# A nanobody against a lipocalin-like protein from Saccharophagus degradans

The surface this nanobody covers is mostly β-strand, with a few connecting loops, on a lipocalin-like domain-containing protein from Saccharophagus degradans. It mixes nonpolar and charged side chains with exposed backbone. Structures and binding effects here all come from a structure prediction model, so they are plausible estimates rather than measurements.

Target sequence: MGCTQKVPTDSAALIGEWRLKAITYSDGEFRQMESGNRVEFTSTDIMESIKGYGKRRYSYSREDNVLVLTSGADKVVWSILSQQQDVLSVETPIGVYQLVKH

Starting nanobody: QVQLVESGGGLVQAGGSLRLSCAASGFKGSPGQWHWYRQAPGKEREWVAAITGKYDKTHYADSVKGRFTISRDNAKNTVYLQMNSLKPEDTAVYYCNVVAPVDPFGFENYWGQGTQVTVSA

The two are predicted to dock like this:
């Protein structure tokens, strides 16, 4: 006899490498990104690789559509605005990221 | 050039309430992501609450859920922390933090000086 528990798959659906396709800034400006700009999710970490800025790594936790990222003592919040299998839209302090898998 | 000024701290008895304010200046436009942190003597800084995005989504640490409310007034570039049902373990210096873009792909953290909250039994 055991307890069968369905694990939520929302975080598992994030896992993998995403290309940063575009950013929409708070003033409405839209920037289409060149290749080579990526966001990778593992079960515990997010790594941003932005051309010219190097890599930025965070640990994170997820509650609903909110990601709380931690770097040292500092926190940054990302908010998932839409999540589909291959397309992810996330609001960040910089702007809204449009992420596409692979 | 950028300034964050907290106010509203003080001494209060357990069960009481305080409202903290943090006014920002020197930013271009309204900051999009605000946080409150606190630090008790001898402890590491603890995240408390955040308000983010254009729809003012709020987020709270478990220790303050249901007792604290973060809100903001974008016209005044000011964030608030309403603290109700205060407990002695809420005693700390409370810090306002803004995470704001500084260029197309970077952001920085800005911090206020902190305001002391003391909750007596």
């Amino acid at each position: 006899m055991g307890c069968t528990q369905k694990v939520p798959t929302d975080s598992a659906a994030l896992i993998g490498e995403w290309r940063l396709k575009a950013i929409t800034y708070s003033d409405g400006e839209f920037r289409q990104m060149e290749s080579g700009n990526r966001v990778e999710f593992t079960s515990t970490d997010i790594m941003e690789s932005i051309k010219g800025y190097g890599k930025r790594r965070y640990s994170y936790s997820r509650e609903d559509n909110v990601l709380v990222l931690t770097s040292g003592a500092d926190k940054v919040v990302w908010s998932i605005l839409s999540q589909q299998q291959d397309v992810l839209s996330v609001e960040t302090p910089i702007g809204v990221y449009q992420l596409v898998k692979h | 050039q950028v300034q964050l000024v907290e106010s509203g701290g003080g001494l209060v008895q357990a069960g009481g309430s305080l409202r903290l304010s943090c006014a920002a200046s020197g930013f271009k436009g309204s900051p999009g992501q605000w946080h409150w942190y606190r630090q008790a003597p001898g402890k590491e800084r603890e995240w408390v609450a955040a308000i983010t995005g254009k729809y003012d989504k709020t987020h709270y640490a478990d220790s303050v859920k249901g007792r604290f409310t973060i809100s903001r007034d974008n016209a005044k570039n000011t964030v608030y922390l309403q603290m109700n049902s205060l407990k002695p373990e809420d005693t700390a210096v409370y810090y306002c933090n803004v995470v704001a873009p500084v260029d197309p792909f970077g952001f920085e953290n800005y911090w206020g000086q902190g305001t002391q909250v003391t909750v007596s039994a």

Residues are numbered sequentially along each chain, not by an antibody scheme. Each design modifies the working design, the best so far, which is initially the starting nanobody.

## CDR3 and the strand-facing surface

The binder is altered by Phe105→Leu, replacing a CDR3 ring that rests against target Ile23, Arg31, Met33, Ile50 and Tyr53. Its predicted grip stays about as it was. Leucine gives up Ile23 and Arg31, keeps the rest and adds a backbone hydrogen bond to target Arg56. A smaller nonpolar side chain apparently suffices, but the working design keeps phenylalanine.

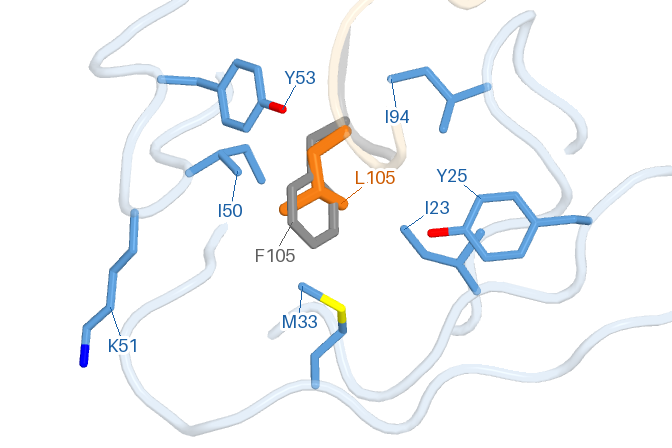
Phe105→Leu near target Met33, Ile50 and Tyr53, with the old side chain gray, the new one orange and target residues blue. Dashes in these pictures mark polar contacts in a single prediction; the text goes by what most predictions agree on, which may be fewer bonds.

The next design combines His35→Gly in CDR1 with Val99→Leu, Pro104→Gln and Phe105→Val in CDR3. Besides the Phe105 contacts, the old residues supply His35 against target Lys75, Val99 against target Pro93, and a Pro104 backbone hydrogen bond to target Tyr25. One would expect this variant to bind about as tightly as the working design. Leu99 adds target Val76, and Gln104 hydrogen bonds to target Glu29 and Arg31. However, Gly35 has no lasting contact, Val105 covers less, and binder Asp103 leaves target Tyr53. Gains and losses may cancel, and nothing is kept.

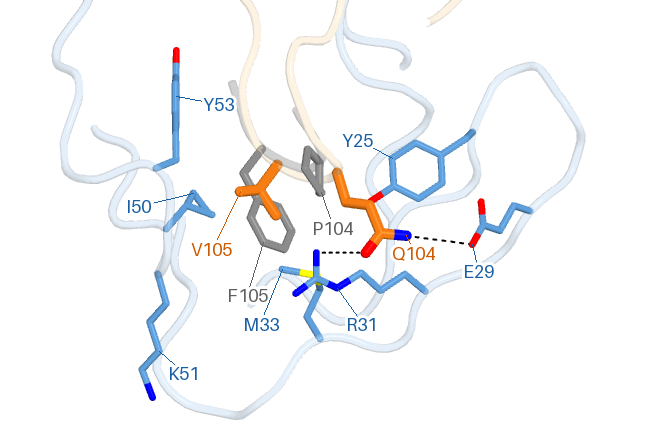
Phe105→Val and Pro104→Gln near target Tyr25, Glu29, Arg31, Ile50 and Tyr53.

Gln33→Val is paired with Pro104→Ala. Gln33, in CDR1, lies against target Val77 and hydrogen bonds to its backbone, while Pro104 bonds to target Tyr25. So edited, the binder is predicted to bind far less strongly, and the pair is dropped. Ala104 preserves the backbone bond, but Val33 touches target Pro93 instead of Val77, and binder Thr52 and His59 also leave Val77. Valine's side chain cannot hydrogen bond, which may let this face slip along the strand.

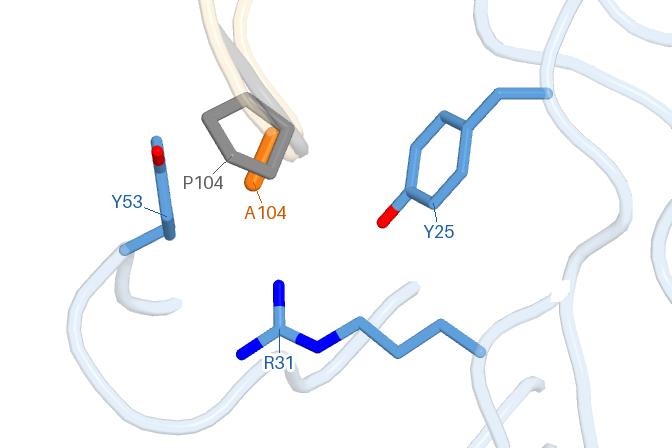
Pro104→Ala near target Tyr25, Arg31 and Tyr53.

Pro104→Ala now accompanies Gly106→Phe, at a CDR3 glycine that only grazes target Tyr53 and Ile94. Predicted affinity turns out essentially unchanged, and neither is adopted. Ala104 again holds target Tyr25, and Phe106 meets target Tyr53 and Arg56 while binder Asp103 loses Tyr53. Alanine's tolerance here points to Gln33→Val as the likelier cause of the previous loss.

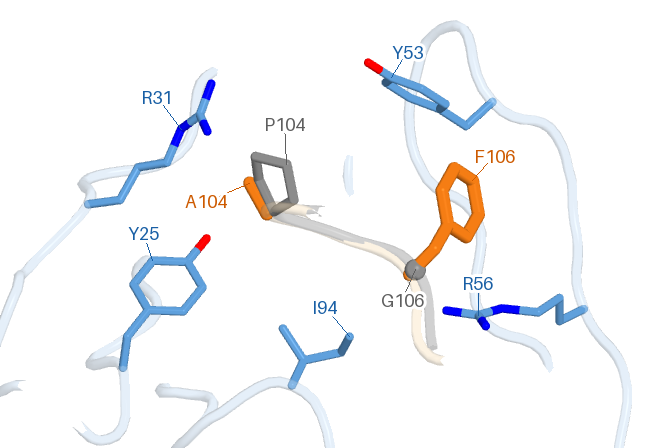
Pro104→Ala and Gly106→Phe near target Tyr25, Tyr53 and Arg56.

Gln33→Ile, Thr52→Val, His59→Glu and Pro101→Val span all the CDRs. Gln33 and the CDR2 residues Thr52 and His59 converge on target Val77, His59 also touches target Val66, and Pro101 brushes target Pro93 and Ile94. For this combination, predicted binding is much lower, and it is discarded. The model cannot place the binder reliably, so there are no new contacts to interpret. Losing the Gln33 hydrogen bond is a plausible contributor.

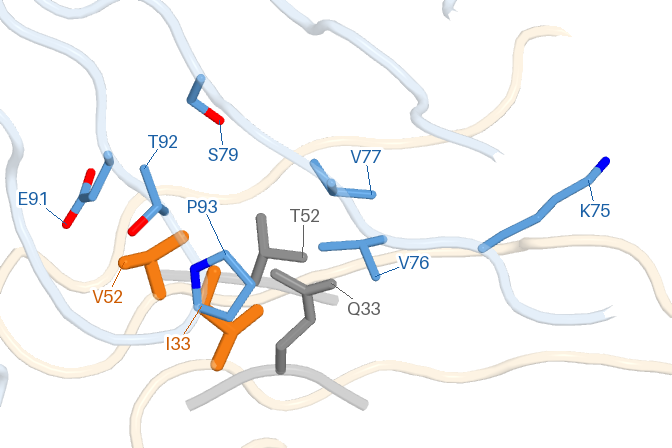
Gln33→Ile and Thr52→Val near target Val77, Glu91 and Pro93.

Phe105→His puts a different ring into the pocket around target Met33, Ile50 and Tyr53. Here the binder ends up with worse predicted binding, so phenylalanine stays. Histidine makes the same contacts that leucine did. Binder Asp103 loses target Tyr53, but earlier designs absorbed that loss. The likelier cost is placing a small, polar imidazole against largely nonpolar side chains.

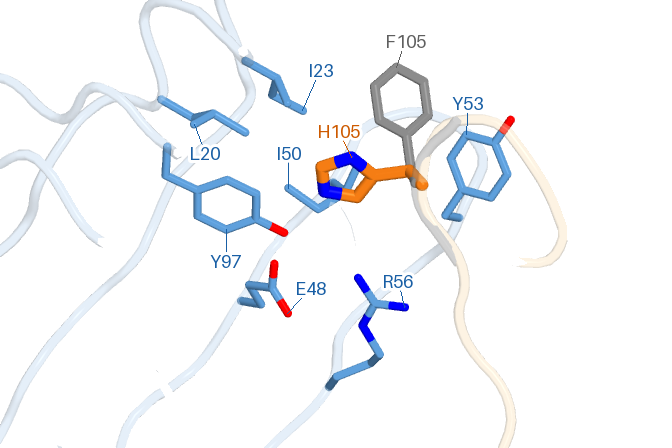
Phe105→His near target Ile23, Ile50, Tyr53 and Arg56.

## The CDR2 and CDR3 contact patches

His59→Tyr enlarges the CDR2 ring lying over target Val66 and Val77. The modelled grip is left much as it was. Tyrosine retains both valines and hydrogen bonds to target Ser79, while binder Lys54 and Tyr55 pick up target Glu91 and Leu81, respectively. The contacts do not explain why these additions bring no gain. His59 remains.

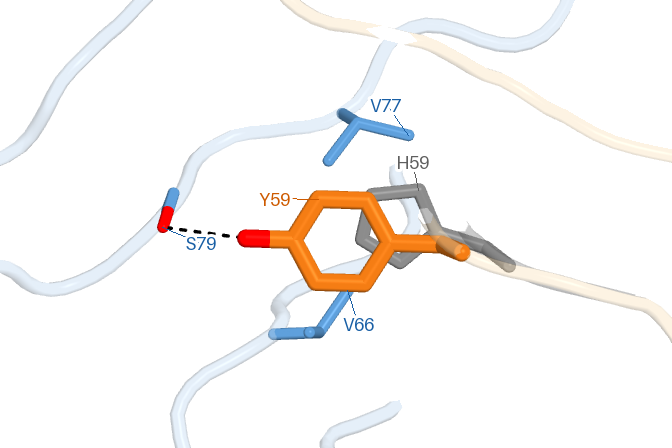
His59→Tyr near target Val66, Val77 and Ser79.

Thr52→Glu and Phe105→Trp change the residue on target Val77 and the ring beside target Ile50 and Tyr53. One would expect this variant to bind far more weakly than the working design, and it is set aside. Glu52 keeps Val77 and hydrogen bonds to target Ser79, but brings its negative charge close to target Glu91. Trp105 shifts away from target Ile23, Arg31 and Met33 toward Glu48, Arg56, Ile94 and Tyr97. Charge repulsion, excess bulk or both could be responsible.

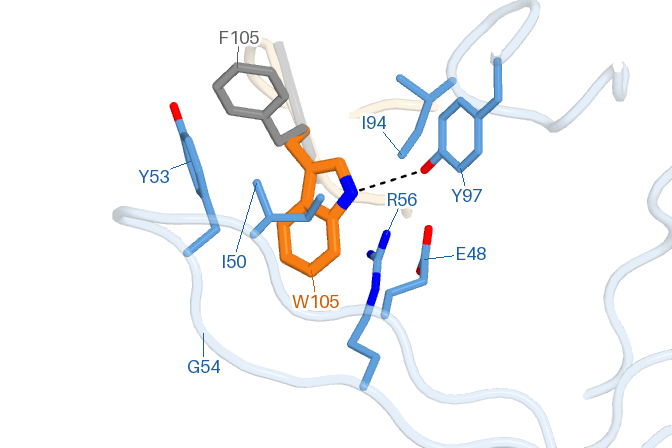
Phe105→Trp near target Glu48, Ile50, Tyr53, Arg56 and Tyr97.

Phe107→Trp and Asn109→Ser both lie in CDR3, where Phe107 sits against target Arg56, Val76 and Ile94, and Asn109 skims target Asp74 and Lys75. With these substitutions, the binder should bind about as strongly, according to the model. Tryptophan extends to target Tyr58 and Pro93, and serine remains marginal. The site seems to have room for a larger ring without rewarding it, and neither is retained.

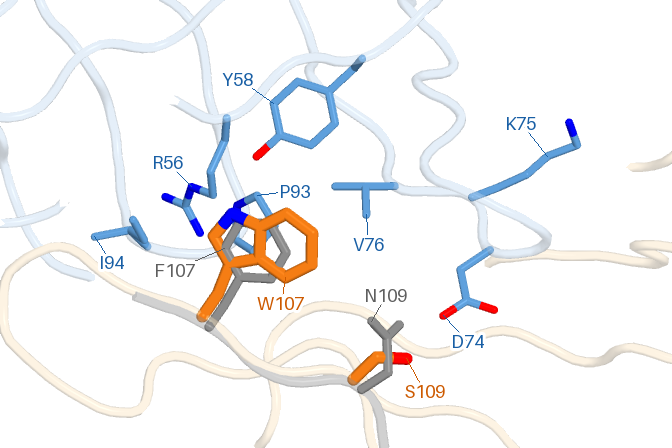
Phe107→Trp and Asn109→Ser near target Arg56, Tyr58, Asp74, Val76 and Ile94.

## CDR1 and CDR2 along the target's strands

Another design combines Gln33→Phe, His35→Trp, Gly53→Arg and His59→Met. Gln33 and His59 contact target Val77, His35 leans on target Lys75, and Gly53 is just within reach of target Glu91. Computed affinity turns out far lower, and the set is rejected. No dependable binding arrangement emerges. Bulky side chains may crowd the strands, and the Gln33 amide is again missing, but no single substitution can be blamed.

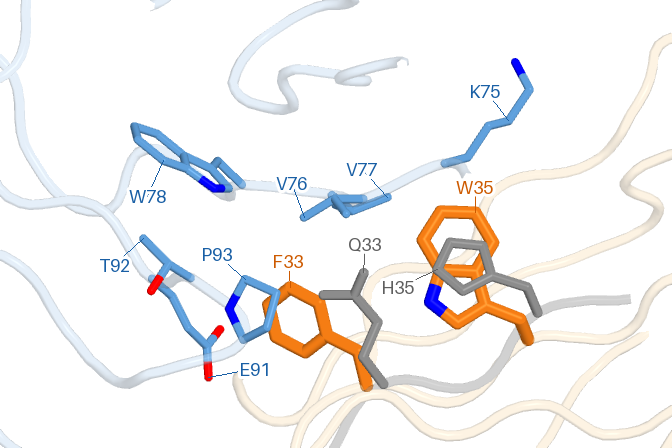
Gln33→Phe and His35→Trp near target Lys75, Val76, Val77 and Pro93.

Gly53→Ala and Lys54→Leu alter neighboring CDR2 residues that have only glancing contact with target Glu91. For this pair, predicted binding is higher, and it becomes the working design. Ala53 stays peripheral, whereas Leu54 settles against target Ser26 and Glu91 and forms a backbone hydrogen bond to Glu91. Binder Thr52 also bonds to Glu91, while it and His59 leave target Val77. The loop appears better seated around the glutamate, although the substitutions' shares cannot be separated.

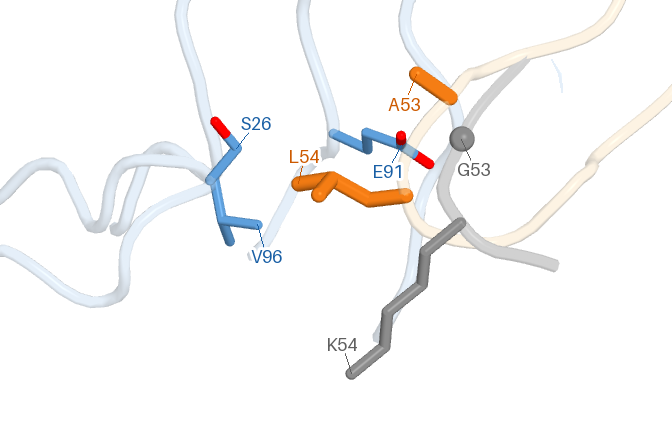
Lys54→Leu and Gly53→Ala near target Ser26, Glu91 and Val96.

Ser30→Asp changes a CDR1 residue that scarcely reaches target Ser26. The binder ends up, in the prediction, binding about as well as before. Aspartate is equally remote, so its charge probably has little to act on. Serine stays.

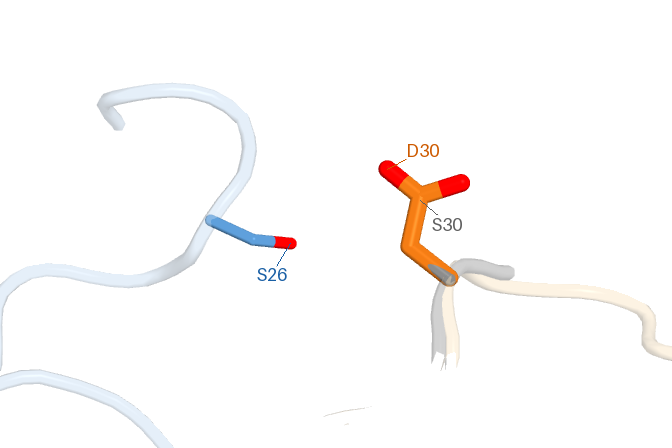
Ser30→Asp near target Ser26.

The binder is then altered by Lys57→Thr, at a CDR2 lysine lying against target Ser79. Its predicted grip tightens, and the substitution joins the working design. Threonine keeps that contact and adds a hydrogen bond to Ser79. A short hydroxyl-bearing side chain probably suits the small polar partner better than a long, flexible, charged one.

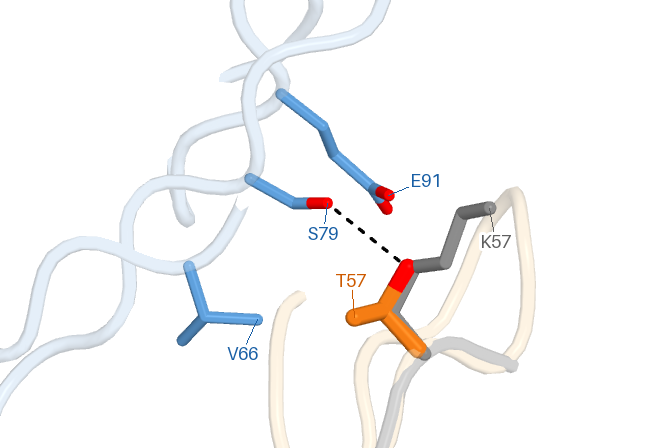
Lys57→Thr near target Val66, Ser79 and Glu91.

## The CDR2 and CDR3 loop tips

Leu54→Ile and Tyr55→Ser in CDR2 come with Asp103→Gly and Pro104→Arg in CDR3. Leu54 and Tyr55 make backbone hydrogen bonds to target Glu91 and touch target Ser26 and Leu81, respectively. Asp103 bonds to target Tyr53, and Pro104 contacts target Tyr25 and Arg31. One would expect this variant to bind more tightly, and all its substitutions are carried forward.

Ile54 preserves leucine's contacts, Ser55 trades Leu81 for another hydrogen bond to Glu91, and Gly103 lets go of the target. Arg104 keeps the Tyr25 backbone bond, lies along Tyr25 and Arg31, and forms salt bridges with target Asp27 and Glu29. Those attractions may outweigh the nearby positive charge of Arg31, though the gain belongs to the whole set.

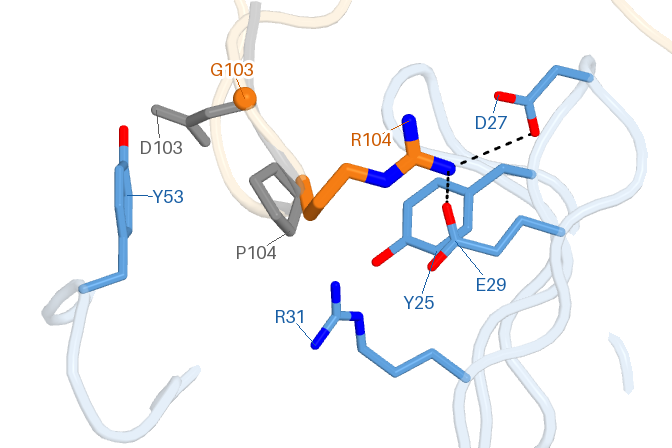
Pro104→Arg and Asp103→Gly near target Tyr25, Asp27, Glu29, Arg31 and Tyr53.

Ser55→His, His59→Met, Phe105→Ala and Phe107→Val are made together. Ser55 bonds to target Glu91, and His59 now covers target Glu63, Val66 and Val68. Phe105 occupies its pocket, while Phe107 spans target Arg56, Tyr58, Val76, Pro93 and Ile94. So edited, the binder is expected to bind about as strongly, and the working design stands. His55 keeps Glu91 and regains target Leu81, and Met59 matches histidine's contacts. Ala105 retains only target Tyr53 and a backbone bond to Arg56, and Val107 only Ile94. Gains elsewhere may compensate, but the contacts do not fully explain why losing both rings costs so little.

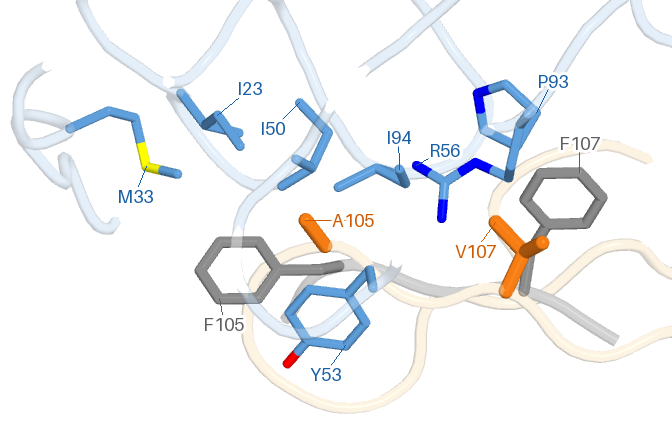
Phe105→Ala and Phe107→Val near target Ile50, Tyr53, Arg56 and Ile94.

Phe105→Tyr adds a hydroxyl to the ring among target Ile23, Arg31, Met33, Ile50 and Tyr53. Predicted affinity turns out about the same, so phenylalanine is kept. Tyrosine reproduces those contacts and the backbone bond to target Arg56. Unlike histidine, it preserves a broad nonpolar ring, which probably explains its tolerance.

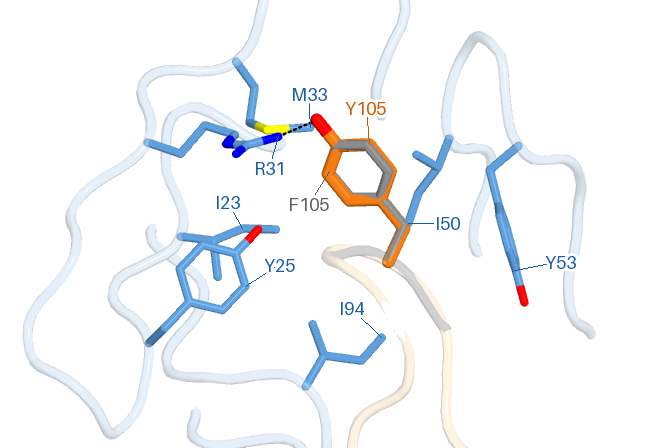
Phe105→Tyr near target Ile23, Arg31, Met33, Ile50 and Tyr53.

## What this target wants from a binder

The best design carries Gly53→Ala, Lys54→Ile, Tyr55→Ser, Lys57→Thr, Asp103→Gly and Pro104→Arg. It is predicted to bind far better than the starting nanobody, with a confidently modelled interface.

Best design: QVQLVESGGGLVQAGGSLRLSCAASGFKGSPGQWHWYRQAPGKEREWVAAITAISDTTHYADSVKGRFTISRDNAKNTVYLQMNSLKPEDTAVYYCNVVAPVGRFGFENYWGQGTQVTVSA

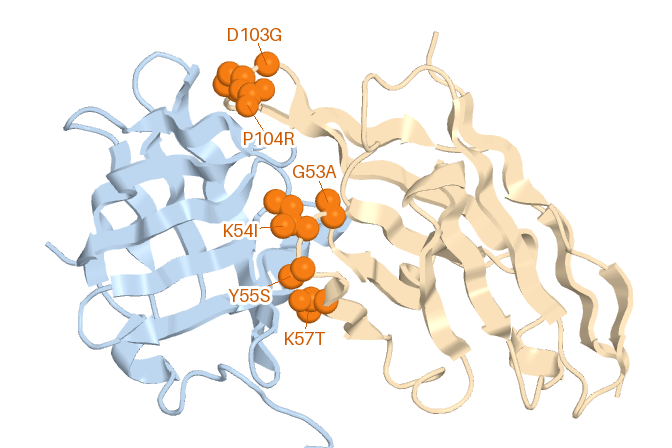
The whole final complex, with the target pale blue, the binder pale orange and side chains that differ from the start shown as orange spheres.

The predictions favor a binder that hydrogen bonds to the target's exposed backbone, through Gln33 to target Val77 and framework Tyr37 to target Lys75. Framework Arg45 and Lys65 pair with target Asp74 and Glu63, although these framework positions are untested.

In CDR2, they favor a loop that surrounds target Glu91 with hydrogen bonds, using Thr52, Ala53, a branched nonpolar residue at 54 and serine at 55. Threonine at 57 suits target Ser79, the only gain traced to a single substitution.

In CDR3, the favored combination has glycine at 103 and arginine at 104, facing target Asp27 and Glu29. Position 105 accepts phenylalanine, tyrosine or leucine, and position 107 carries a nonpolar side chain against target Ile94, with no evident reward for extra size.

The predictions argue against histidine at 105. With less certainty, because these changes come only in combinations, they also discourage replacing Gln33 with a nonpolar residue, putting an acid at 52 beside target Glu91, or placing tryptophan at 105.